User: The target is integration host factor subunit alpha, from Aquificota.

Target sequence: MIKSDIIARVMEELGYTRAQADRAVNAVLETVIEALSQGENVIIRKFGSFEVYQSKRRKGRNLKTGEEVPIPPQRVVRFKPSKKLKFVED

Starting minibinder: SESEKIAIQVALLMAAIALFADKKTVEELKEAMRESFDENKDELGIGDFEIEEDEDGNLIIYFVDKNGNLGFAEFVLAQ

All structures and outcomes here are computed predictions, untested by experiment.

What does I17→V do in the binder's first helix?

Model: It is predicted to improve binding and becomes the reference. Neither side chain keeps steady contact with the target. Binder N40 and L70 gain packing against target M1 and I71, so the benefit may be indirect.

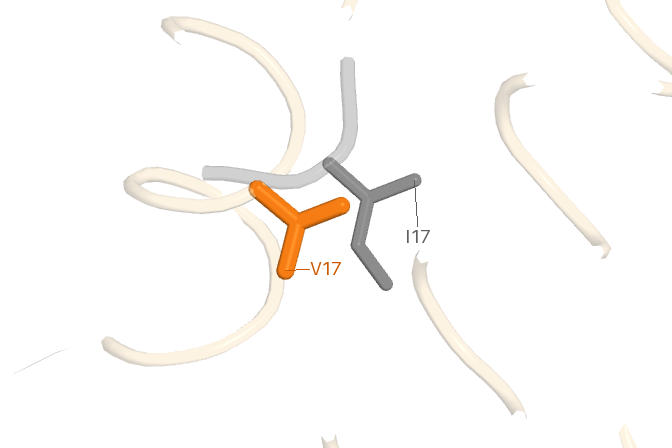
I17→V, with no target residue near enough to draw; close-ups show old side chains in gray, new ones in orange and target residues in blue. Each close-up shows one of several predicted models, with close polar atoms joined by dashes; some don't hold up in repeat predictions, and the text doesn't count them.

User: What about E43→D in helix 2 with F72→V in strand 3?

Model: Predicted binding is essentially unchanged, so the reference stays. Binder position 43 only grazes the target either way. As the pose shifts, the smaller V72 loses target I71 and Q74, keeps V76 and gains backbone hydrogen bonding with V77, which may compensate.

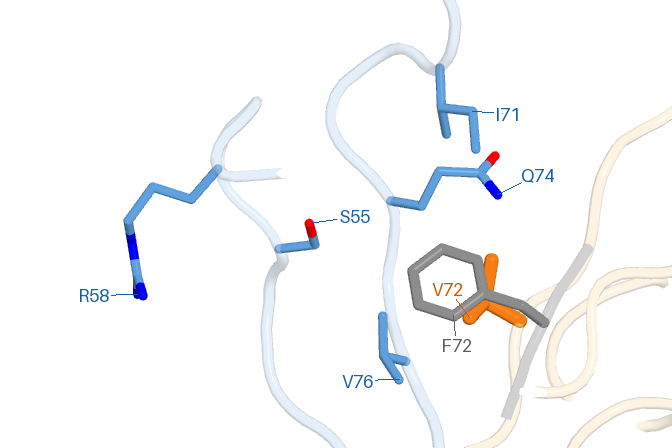
F72→V beside target S55, R58, I71, Q74 and V76.

User: And D48→S in strand 1?

Model: The predicted effect is neutral, and the mutation is dropped. Aspartate rests against target L63, while serine hardly reaches it, suggesting that this contact contributes little.

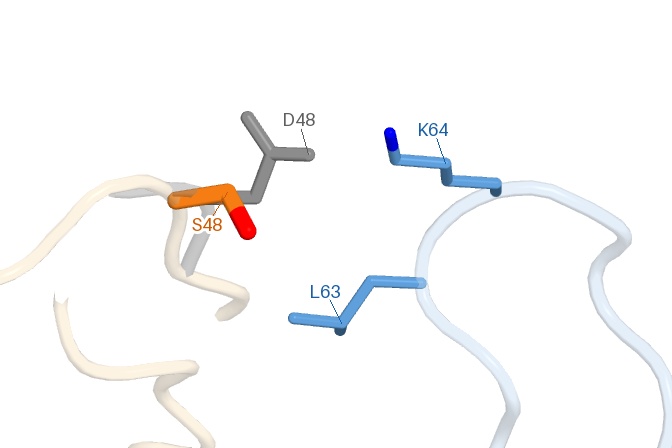
D48→S near target L63 and K64.

User: How does L29→I in helix 2 fare with V76→P in the binder's tail?

Model: The predicted effect is strongly negative, and neither is kept. In the reference, binder L29 lies against target F87, while binder V76 touches R78 and K80 and pairs its backbone with F79. The mutant has no reliable pose. Proline lacks an amide hydrogen and could break that pairing, but L29→I may share the blame.

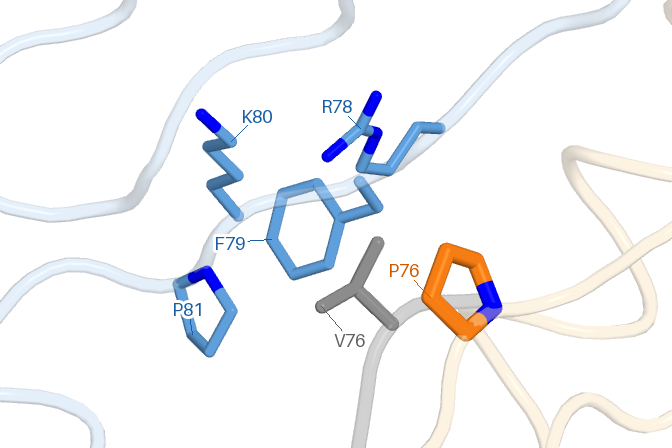
V76→P beside target R78, F79, K80 and P81.

User: What about V26→I in helix 2 with A78→P in the tail?

Model: This pair is expected to enhance affinity and becomes the reference. Binder I26 preserves the backbone bond to target V88 and adds packing on E89. P78 meets target P81 and F87, where alanine had no lasting contact. Either addition could explain the gain.

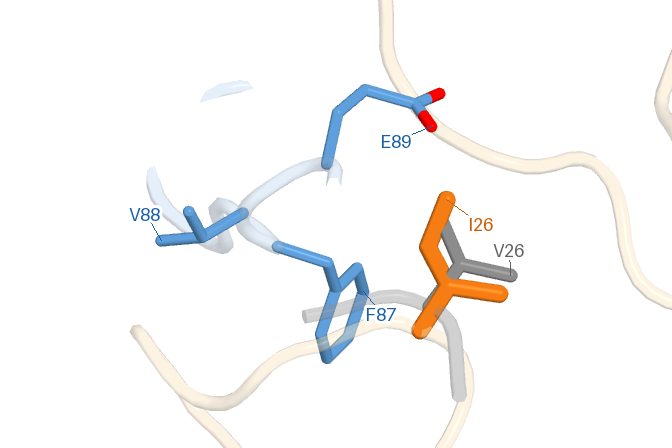
V26→I alongside target F87, V88 and E89.

User: And L12→N in helix 1?

Model: The mutant underperforms in silico and is discarded. Leucine nestles among target V32, I33 and F50, whereas asparagine retains only F50. A shorter, polar side chain probably suits this greasy patch poorly.

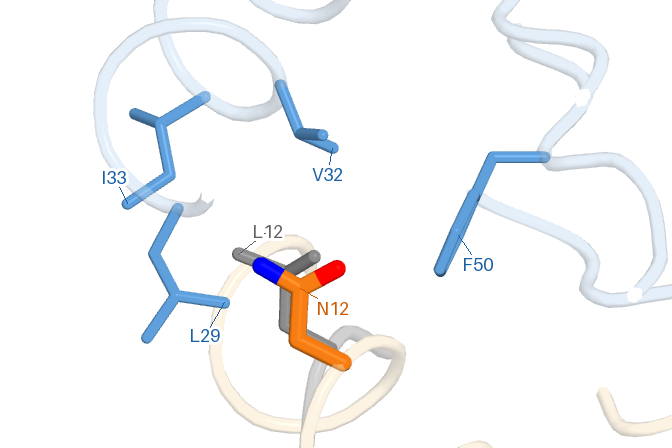
L12→N among target L29, V32, I33 and F50.

User: What does A16→S do in the same helix?

Model: It makes no appreciable difference to predicted binding, so alanine stays. Alanine brushes target I6 and serine touches I2, but a small hydroxyl offers these hydrocarbon side chains little.

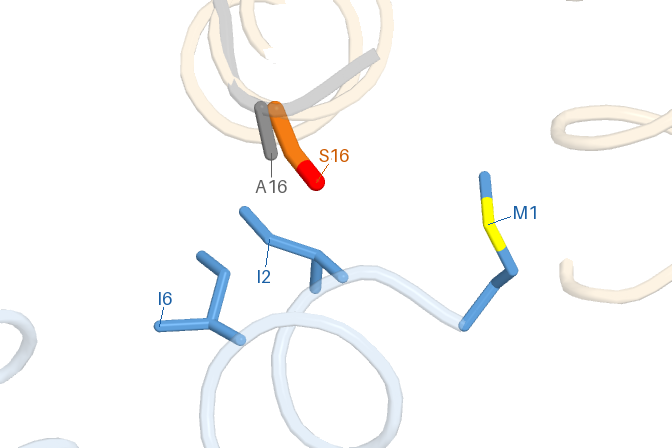
A16→S near target M1, I2 and I6.

User: What about K23→G in the loop after helix 1, with E27→S in helix 2?

Model: The predicted effect is positive, and both enter the reference. Binder position 23 loses its backbone bond to target K86, and position 27 its faint contact with D90. The pose shifts, bringing binder I6 against target L36 and V77, and A7 against I33. That repacking may help, though neither mutation can be credited alone.

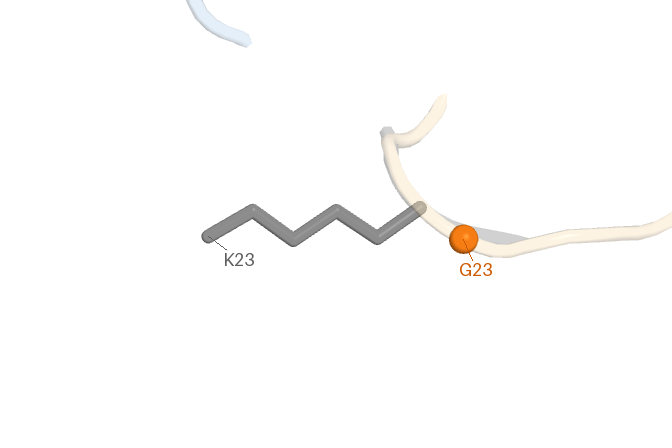
K23→G with the old binder overlaid on the new pose and no target residue within drawing range.

User: And V17→Y in helix 1?

Model: It performs much like the reference in silico, and valine stays. In this pose, valine already contacts target F47 and F79. Tyrosine adds P81 and a hydrogen bond to the F47 backbone, but losses elsewhere, including binder L13 against target F50, may offset them.

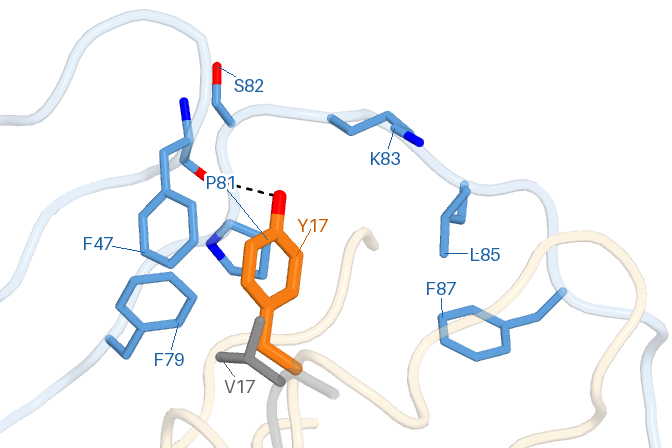
V17→Y with nearby target residues including F47, F79 and P81.

User: How does A7→P fare, early in that helix?

Model: It is predicted to improve binding and is carried forward. Alanine sat against target I33, while proline only skims R75 and V77. The pose moves again: binder I6 loses target L36 and V77, and binder I8 settles against I33, L36 and S37. Proline may act by repositioning the helix.

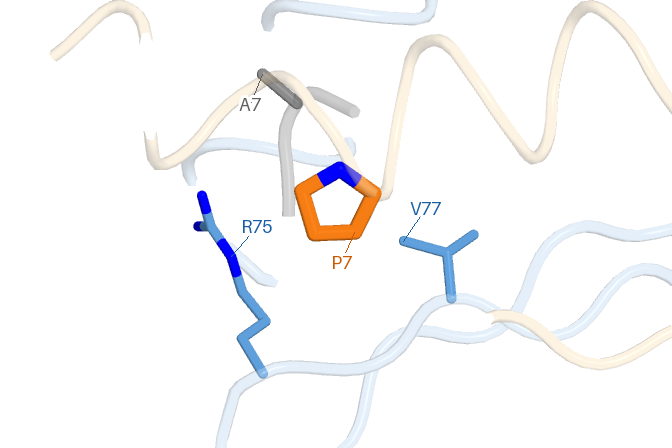
A7→P near target R75 and V77, with the old binder overlaid on the new pose.

User: What about A15→I, further along the helix?

Model: It is expected to reduce affinity sharply, so alanine remains. Both residues contact target F47, F50 and F79, but binder A11 loses F50 in the mutant. The aromatic cluster probably leaves too little room for a branched side chain.

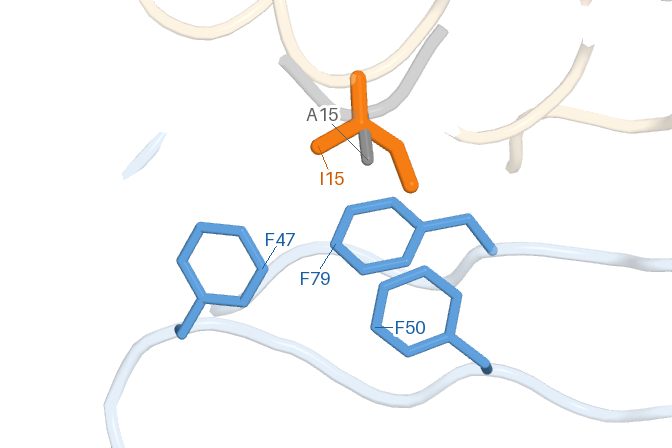
A15→I against target F47, F50 and F79.

User: And E39→A in helix 2 with V76→I in the tail?

Model: The predicted effect is negligible, and neither is adopted. Binder position 39 loses target M1. I76 reproduces valine's packing on target R78 and K80 and its backbone pairing with F79, so a similar branched residue seems tolerated.

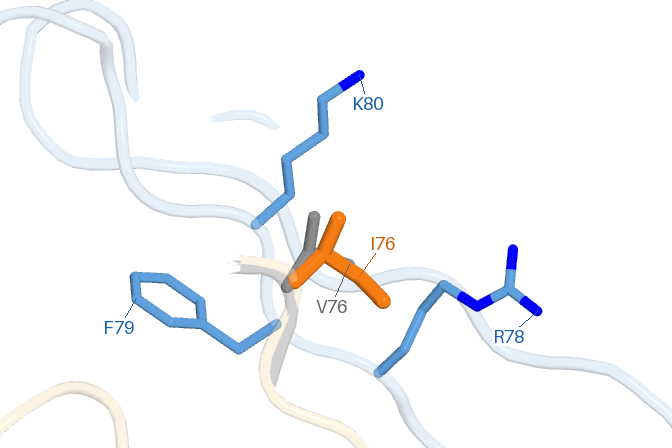
V76→I beside target R78, F79 and K80.

User: What happens with G23→P in the loop and L29→M in helix 2?

Model: Together they are predicted to impair binding, and the reference stands. Binder G23, which by now has recovered the backbone bond to target K86, gives way to a proline that touches F87 instead. Binder D22 also loses target L85 and K86, while M29 keeps leucine's contact with F87. Loop disruption is plausible, but methionine's role is unresolved.

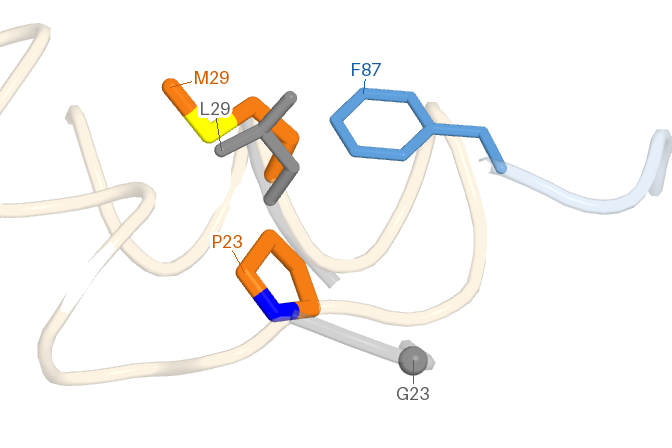
G23→P and L29→M near target F87, with the old binder overlaid on the new pose.

User: What about A15→M in helix 1?

Model: The mutant underperforms in silico and is set aside. Methionine retains target F50 and F79 but loses alanine's contact with F47. As with isoleucine, bulk seems unwelcome, although flexibility may soften the penalty.

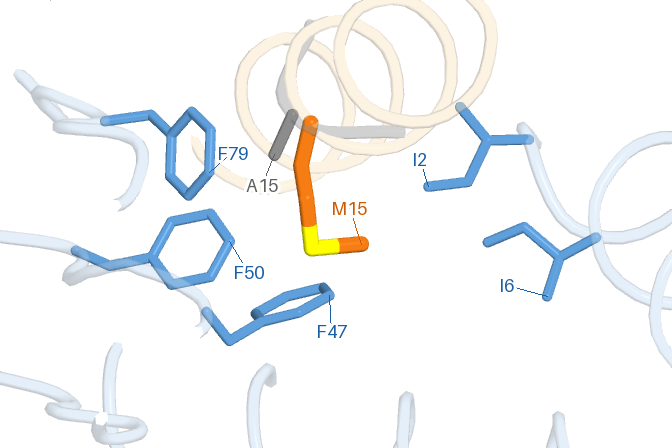
A15→M among target I2, I6, F47, F50 and F79.

User: And F72→Y in strand 3?

Model: Predicted affinity holds level, so phenylalanine stays. Both rings lie against target R58, I71 and V76. Tyrosine loses S55, and its hydroxyl brings no evident benefit.

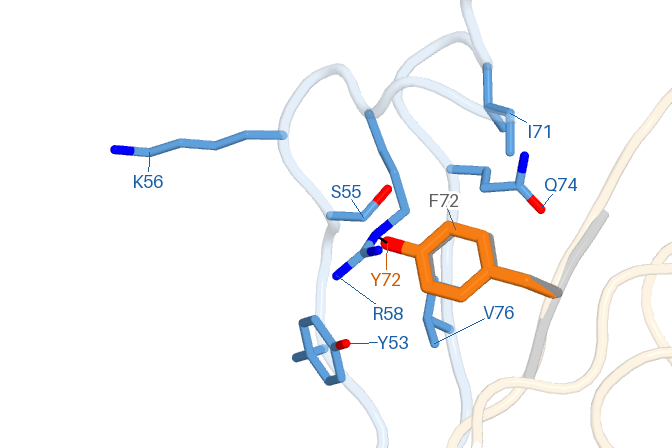
F72→Y with nearby target residues including S55, R58, I71 and V76.

User: What does A16→M do in helix 1?

Model: It is expected to enhance affinity and becomes the reference. Alanine reaches only target I2, whereas methionine spans I2, I6 and L29. Its long nonpolar chain probably fills space that alanine and serine leave empty.

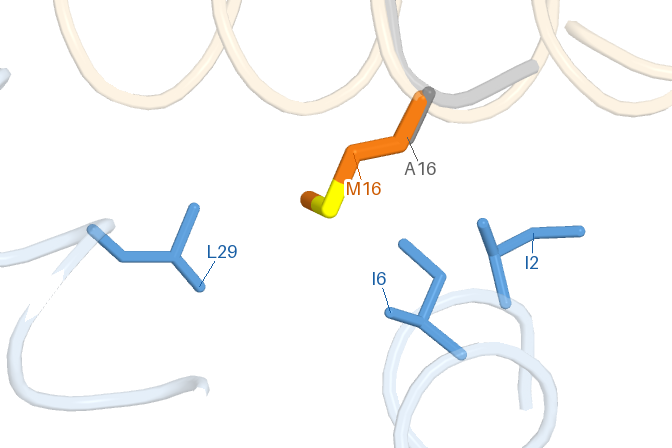
A16→M against target I2, I6 and L29.

User: Which design comes out best overall?

Model: The one carrying A7→P, A16→M, I17→V, K23→G, V26→I, E27→S and A78→P. It far outperforms the starting design in silico, with a confidently predicted interface.

Final sequence: SESEKIPIQVALLMAMVALFADGKTISELKEAMRESFDENKDELGIGDFEIEEDEDGNLIIYFVDKNGNLGFAEFVLPQ

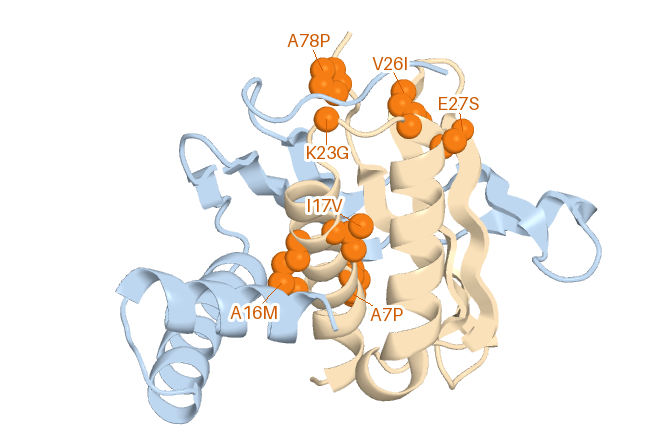
The final complex, with the target pale blue, the binder pale orange and side chains that differ from the start as orange spheres.

User: What does this target want from a binder?

Model: The predictions favor a hydrophobic helix face with carefully sized side chains. Binder I8 and L12 cover the target's patch around I33. Position 15 does best as alanine against target F47, F50 and F79, while position 16 rewards a long nonpolar residue reaching I2, I6 and L29.

Backbone hydrogen bonds also carry the modelled interface: binder G23, K24 and I26 engage target K86 and V88, and binder E74 and V76 pair with target V77 and F79. E74 adds a salt bridge to target R58, and nonpolar binder L29, F75 and P78 gather around target F87. Binder positions 48 and 72 appear more forgiving.

The predictions argue against asparagine at binder position 12 and bulk at 15. Proline appears in improved designs at 7 and 78, but looks risky at 23 and 76, where the backbone bonds to the target, though both were tried only alongside a mutation at 29.